The site on this bacterial eL8/eL30/eS12/Gadd45 domain protein posed a problem of mixed chemistry: a binder had to cover an aromatic ring and aliphatic side chains while accommodating the lysines and polar groups among them.

Target sequence: MYGKEIHTVNLDIKTETLVGFALKAGQVVRGFDAVRHAAERNSLSLILIKEEISENSEQKLKRTLKNMNIPICKIKKNRDWKLTWGIETHKILGILKGNLGSSIVKNINAGV

Starting binder: MLSEEFREEFANLGAEALDRGDERVEEAARRFYRRLSELEEAGDEEGMYEALLEFKEEVEENR

Here is the predicted structure of the unmutated complex.
């Protein structure tokens, strides 16, 4: 994790829908503080960040999570997060552990 | 409004449907997601429950 480059991915429709399901099921945390808290409790399968997140915010996230083995992916802009998932202001999402989280990770890895 | 049992059921059904590799079932999951979003905005809890039952039937139709 520490020093590893965060890869930018383009979510296909299946994975985008899985994230939508996770949101409606209450299996996603939003924003830096909520993600940090869930990461400290070992509750995350994956962290998603907007490609346009500031370099300072990205480095802060990397530093905060350097001792943790949680995948982090940048999401290439293909749709507004508001239009796709109803997320207006947050640039960081944490996907909680569970069947949906496992499926999201598997589908992202298959598309690497 | 919606119970944890409802959320767990649709989460598990969604994961199964979207990972199955059957385009018909994956399409059903996408239709259900859009329908659920519309019903949630309308505050139509009874409609959300009915939509979940329809989605479940579509997932099981592939037997």
């Amino acid at each position: 994790m520490y020093g590893k480059e965060i890869h930018t991915v383009n979510l296909d429709i299946k994975t985008e829908t899985l994230v939508g399901f996770a949101l409606k099921a209450g299996q996603v945390v939003r924003g830096f503080d909520a993600v940090r808290h869930a990461a400290e409790r070992n509750s995350l399968s994956l962290i998603l960040i907007k490609e346009e997140i500031s370099e300072n915010s990205e480095q802060k996230l990397k530093r905060t999570l350097k001792n943790m083995n949680i995948p982090i992916c940048k999401i290439k802009k293909n749709r507004d997060w508001k239009l796709t998932w109803g997320i207006e202001t947050h640039k960081i999402l944490g996907i909680l552990k569970g069947n949906l989280g496992s499926s999201i990770v598997k589908n992202i890895n298959a598309g690497v | 409004m919606l119970s944890e049992e409802f959320r767990e059921e649709f989460a598990n059904l969604g994961a199964e449907a979207l990972d199955r590799g059957d385009e018909r079932v994956e399409e059903a999951a996408r239709r259900f997601y859009r329908r659920l979003s519309e019903l949630e905005e309308a505050g139509d809890e009874e409609g959300m429950y009915e939509a979940l039952l329809e989605f479940k039937e579509e997932v099981e139709e592939n037997r």

Every structure and binding outcome here was a prediction from modelling, not a measurement. The 63-residue binder laid its first two helices across the target's Phe21, between Lys14 and Lys24, and reached a neighbouring helix at Asn99 and Leu100. Each variant was built on the incumbent, the best design so far.

F10Y/D19R changed the binder's Phe10, which lay against target Phe21, Lys24 and Ala25, and Asp19, which hydrogen-bonded to target Ser103 and Asn107. The model suggested severely compromised binding. Tyrosine kept the packing, but arginine lost those bonds, perhaps repelled by the target's nearby Lys106.

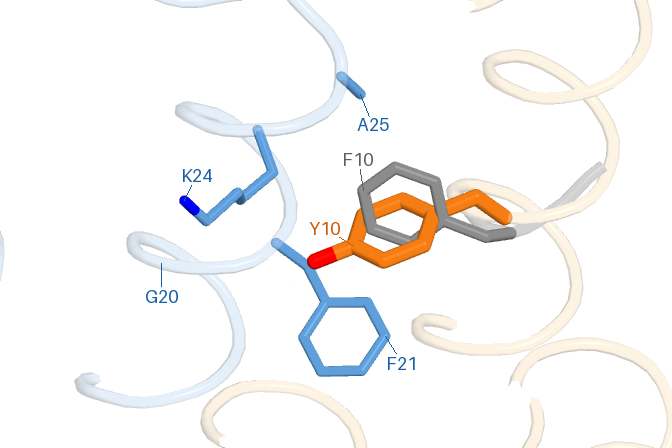
F10Y beside target Phe21, Lys24 and Ala25, with the old side chain gray, the new one orange and target residues blue. These views use one predicted model apiece and draw its polar contacts as dashes; a bond that most other predictions lack is treated as absent in the text.

R7E/E26V/A29L replaced the binder's Arg7, resting on target Ala25, Glu26, paired with target Lys14, and Ala29, against target Phe21. It was predicted to be a far poorer binder. No reliable pose emerged, so the lost ion pair and crowding at Phe21 were only suspects.

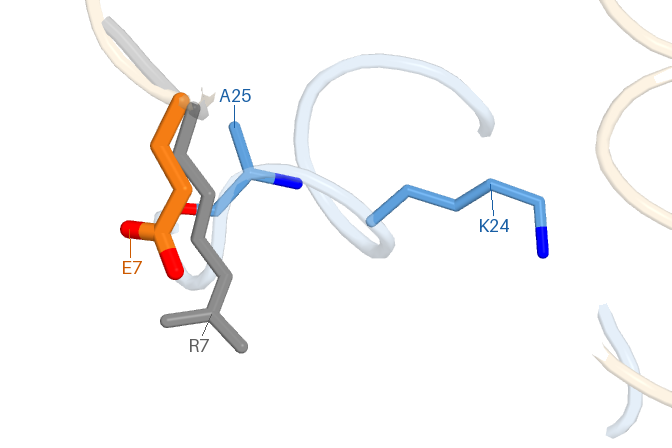
R7E, laid onto the earlier design's pose, near target Lys24 and Ala25.

A15V/N62L altered the binder's Ala15, which touched target Asn99 and Leu100, and Asn62, which had no lasting contact. The binder came out stickier in the model, and this became the incumbent. Val15 also reached target Ser103, while Leu62 stayed off the interface. Fuller packing seemed the likelier cause, though neither replacement was tried alone.

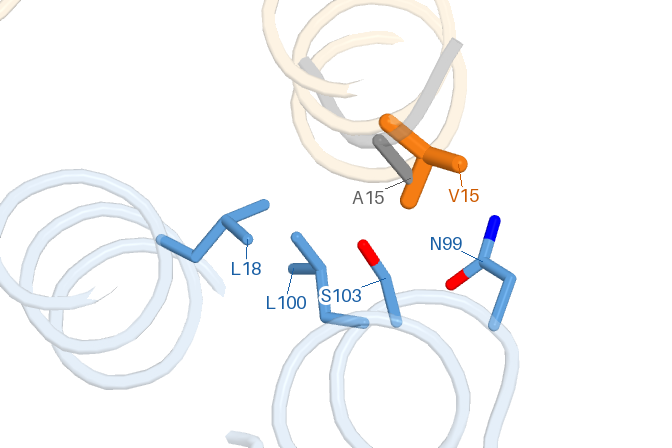
A15V among target Leu18, Asn99, Leu100 and Ser103.

N12H/E26R/A29S/E40I changed the binder's Asn12, hydrogen-bonded to target Asn99, along with Glu26, Ala29 and Glu40, the ionic partner of target Lys24. Predicted binding was far worse than the incumbent's. The complex could not be placed with confidence; removing both glutamates from a lysine-rich site plausibly contributed.

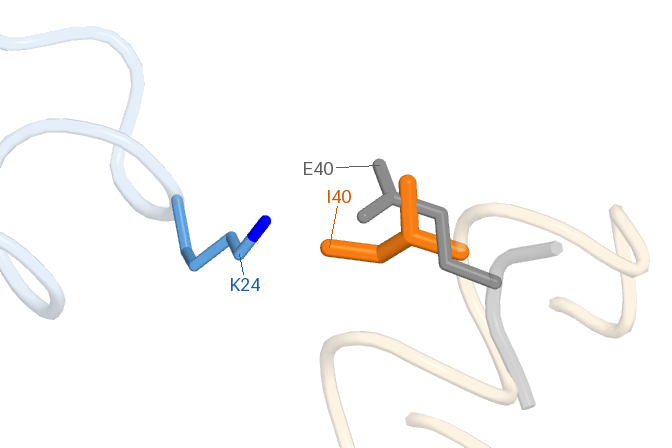
E40I beside target Lys24.

Y33M/L36D replaced the binder's Tyr33, spread over target Gly20, Phe21 and Lys24, and Leu36, also against Lys24. The prediction flagged a loss of affinity. Met33 kept those neighbours and Asp36 formed a salt bridge with Lys24, but the first helix lost contacts with target Ala25, Ser103 and Lys106. The new charge apparently could not make up for less nonpolar cover.

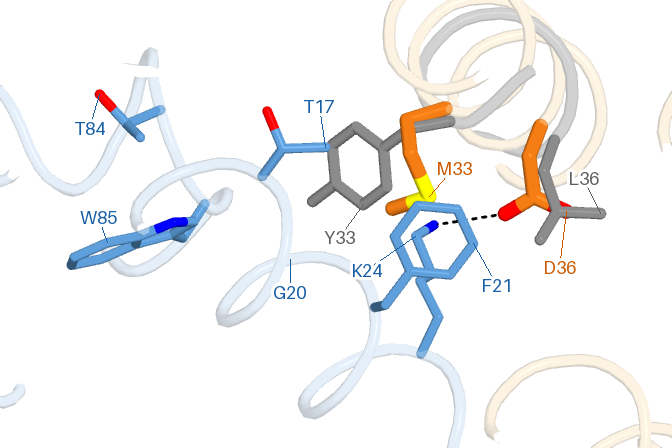
Y33M/L36D near target Gly20, Phe21, Lys24 and Thr84.

F10Q/V15Y/L18I/E40Q changed the binder's Phe10, Val15 and Glu40, together with Leu18, which nestled against target Lys14, Thr17, Leu18 and Phe21. The modelled association deteriorated sharply, leaving no trustworthy pose. A polar amide against Phe21 or a bulky ring against Leu100 could have been responsible.

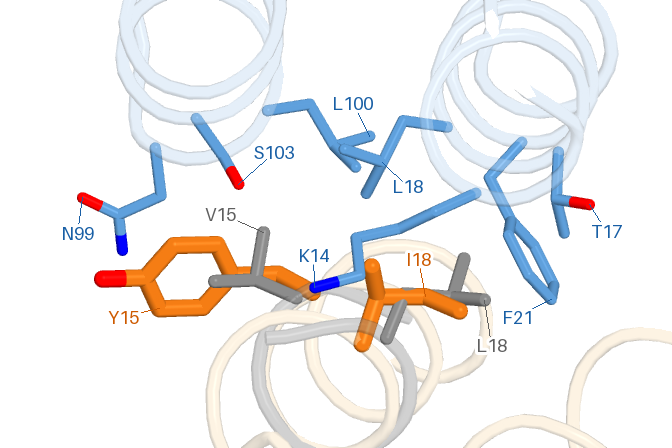
L18I and V15Y facing target Lys14, Leu18, Phe21 and Leu100.

R7K/A11S/L18F revisited the binder's Arg7 and Leu18 and replaced Ala11, which sat on target Leu100. Binding would probably be compromised, according to the model. Lys7 still met target Ala25 and Ser11 added a hydrogen bond to target Gln27. However, Phe18 lacked leucine's contact with Phe21, and the binder's Asp19 let go of Ser103 and Asn107. No one replacement could be blamed.

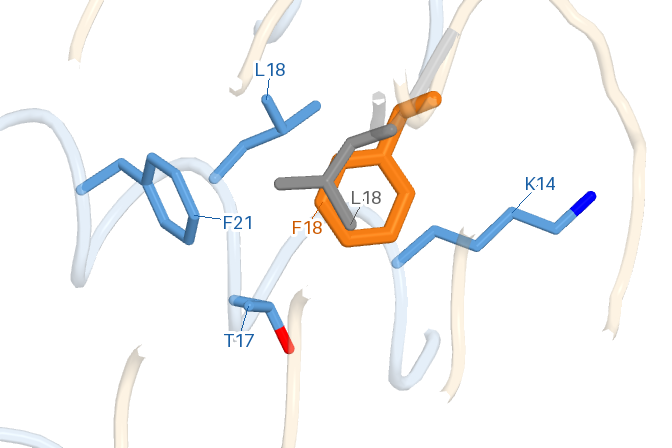
L18F beside target Lys14, Thr17, Leu18 and Phe21.

A11S/S37T paired the same replacement over target Leu100 with one at the binder's Ser37, hydrogen-bonded to target Lys24. Predicted binding was essentially unchanged, and the incumbent stayed. Serine was small enough to keep the packing, and threonine supplied an equivalent hydroxyl.

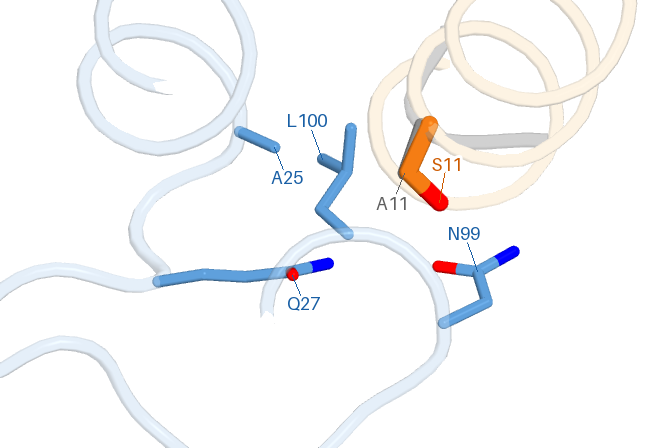
A11S near target Ala25, Gln27, Asn99 and Leu100.

R7E/D19F/E26Q/F32W changed the binder's Arg7, Glu26, Phe32 (against target Phe21) and Asp19, which in the incumbent also paired with target Lys106. The binder was computed to be far less sticky, with no dependable pose. Stripping the counter-charges from both Lys14 and Lys106 was one plausible reason.

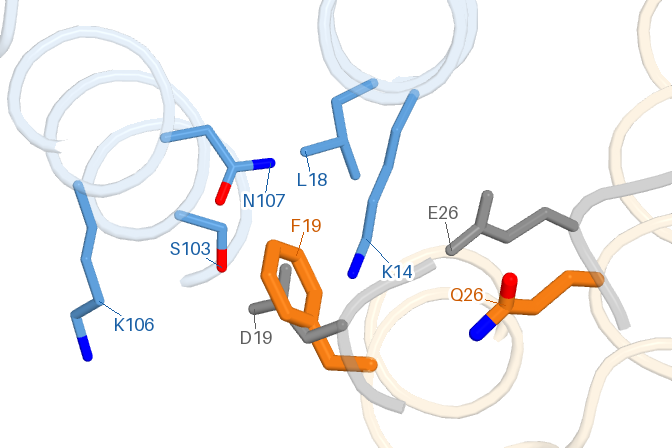
D19F and E26Q near target Lys14, Ser103, Lys106 and Asn107.

R7E/D19N/R30K again changed the binder's Arg7 and Asp19, plus Arg30, which lay across target Ile13 and Thr17. Predicted binding fell far below the incumbent's. Glu7 still touched Ala25, but Asn19 held only Ser103, Lys30 merely grazed its neighbours, and the binder's Glu26 parted from Lys14. The loss of ion pairs probably mattered.

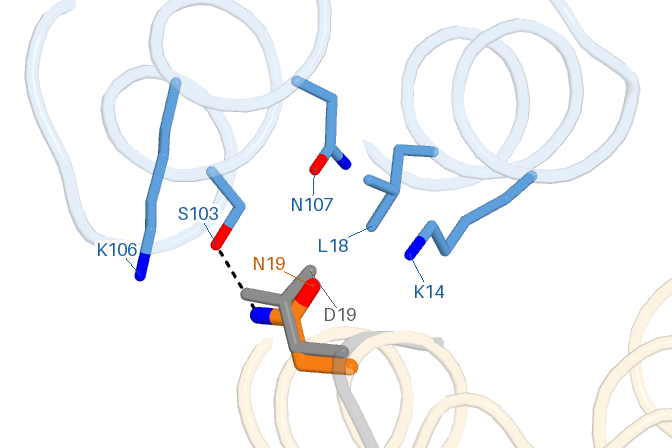
D19N near target Ser103, Lys106 and Asn107.

D19E/A29V lengthened the binder's Asp19, at target Ser103, Lys106 and Asn107, and enlarged Ala29, at target Phe21. The model signalled a large loss of affinity. Glu19 kept all of aspartate's partners and Val29 still met Phe21, but the binder's Leu18 and Phe55 lost that ring and Arg30 left target Thr17. Valine may have wedged the surfaces apart, though glutamate's extra length could not be excluded.

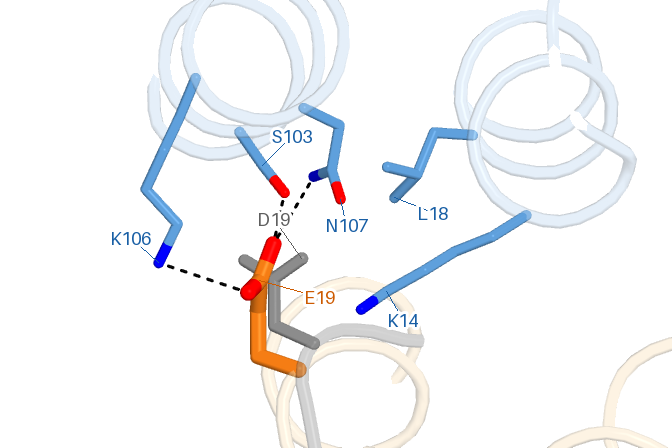
D19E near target Ser103, Lys106 and Asn107.

E4P/F10M/L18F replaced the binder's Glu4, which had no persistent contact, and Phe10 and Leu18, both against target Phe21. The predicted association improved, making this the incumbent. Pro4 stayed clear of the target, Met10 kept phenylalanine's partners, and the binder's Tyr33 gained a hydrogen bond to the backbone of target Thr84. As before, Phe18 missed Phe21 and Asp19 lost its bonds to Ser103 and Asn107. Those losses were thus affordable here, perhaps because flexible methionine let the helices settle differently.

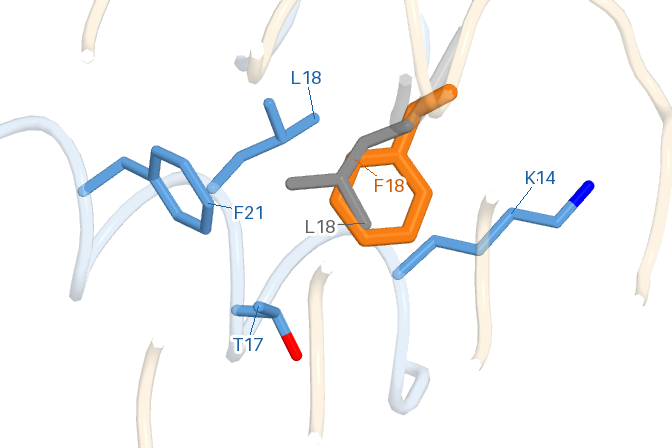
L18F facing target Lys14, Thr17, Leu18 and Phe21.

R7K/F18M/R30I/E40Q changed the binder's Arg7 at target Ala25, Phe18 at Lys14, Thr17 and Leu18, Arg30 at Ile13 and Thr17, and Glu40 at Lys24. Binding would probably improve, by the model's account, and all the replacements were carried forward. Lys7, Met18 and Ile30 kept the packing, and Met18 added a backbone hydrogen bond to Lys14. Gln40 hydrogen-bonded to Lys24, so that salt bridge was dispensable here. The binder's Val15 and Asp19 regained Ser103 and Ser37 regained Lys24, although Phe55 left Phe21. Isoleucine plausibly suited the nonpolar Ile13, but the credit could not be divided.

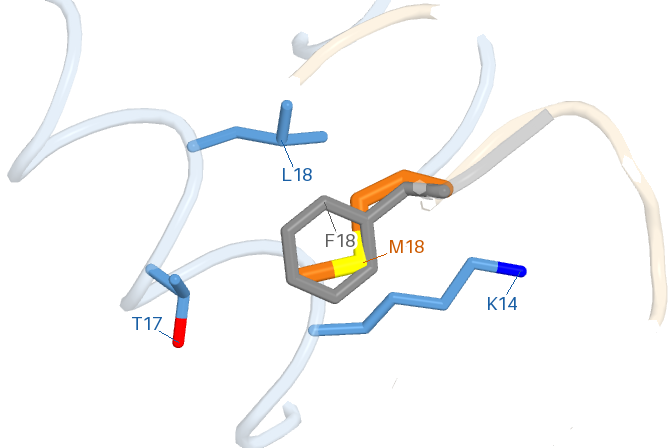
F18M against target Lys14, Thr17 and Leu18.

E26K/L36F reversed the charge of the binder's Glu26, paired with target Lys14, and enlarged Leu36, against target Lys24. Relative to the incumbent, it was predicted to be a poorer binder. Lys26 only brushed Ile13 and Lys14, as like charges might. Phe36 kept its contact, while the binder's Phe55 displaced Tyr33 as a contact of Phe21.

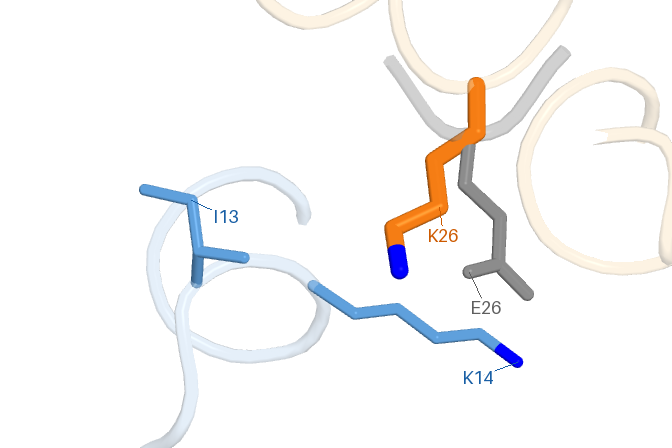
E26K near target Ile13 and Lys14.

A11S/G14A/M18F altered the binder's Ala11 on target Leu100, Gly14, which skimmed target Leu18 and Phe21, and Met18 at target Lys14, Thr17 and Leu18. The modelled binder was about as sticky as before, and the incumbent remained. Ser11 kept its contact, Ala14 reached Phe21 and the binder's Leu2 met Lys24. These gains perhaps offset the lost hydrogen bonds from position 18 to Lys14 and from Asp19 to Ser103.

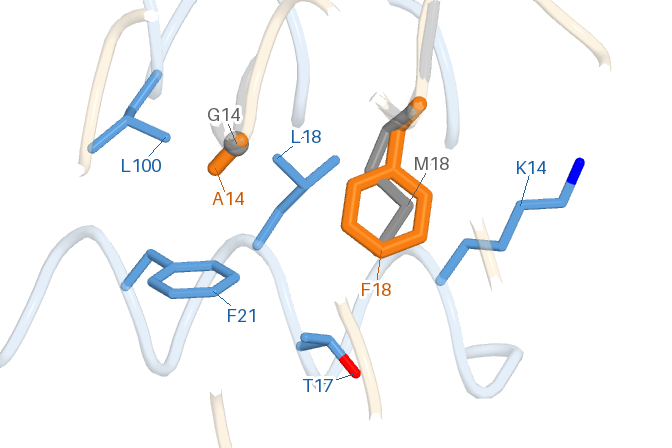
M18F and G14A near target Lys14, Thr17, Leu18 and Phe21.

K7L/N12Y/G14T/Y33L changed the binder's Lys7 at target Ala25, Asn12 at target Asn99, Gly14, and Tyr33, which covered target Thr17, Gly20, Phe21 and Lys24 and bonded to Thr84. Computed binding was far worse than the incumbent's. The pose shifted: Leu7 spread onto Phe21 and Lys24, Tyr12 bonded to Asn99 and Ser103, and Thr14 made only glancing contact. Leu33 retained just Gly20, and the binder's Met10 slid off Lys24 and Ala25. The new contacts apparently could not replace tyrosine's broad footprint.

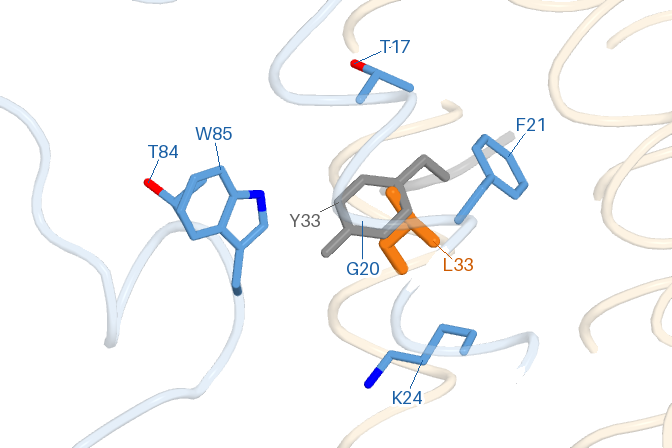
Y33L near target Thr17, Gly20, Phe21, Lys24 and Thr84.

The best design carried E4P/R7K/F10M/A15V/L18M/R30I/E40Q/N62L. It had a confidently modelled interface and was predicted to bind far better than the start.

Final binder: MLSPEFKEEMANLGVEAMDRGDERVEEAAIRFYRRLSELQEAGDEEGMYEALLEFKEEVEELR

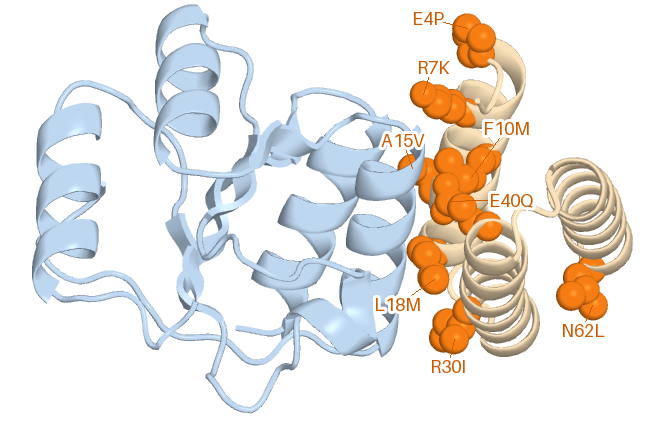
The final complex, with the target pale blue, the binder pale orange and side chains that differ from the start as orange spheres.

Although replacements always came in groups, the predictions favored a consistent pattern. Target Phe21 wanted nonpolar cover from the binder's Met10, Phe32 and Tyr33, with a small alanine at 29. Elsewhere, the favored binder had valine at 15 and a small residue at 11 over target Leu100, methionine or phenylalanine at 18, and isoleucine at 30 against target Ile13 and Thr17. Asp19 and Glu26 supplied counter-charges to target Lys106 and Lys14, whereas target Lys24 was adequately served by Leu36 and neutral hydrogen-bonding groups at 37 and 40. The predictions argued against neutralizing or reversing those two acids, enlarging Ala29, or giving up the ring of Tyr33.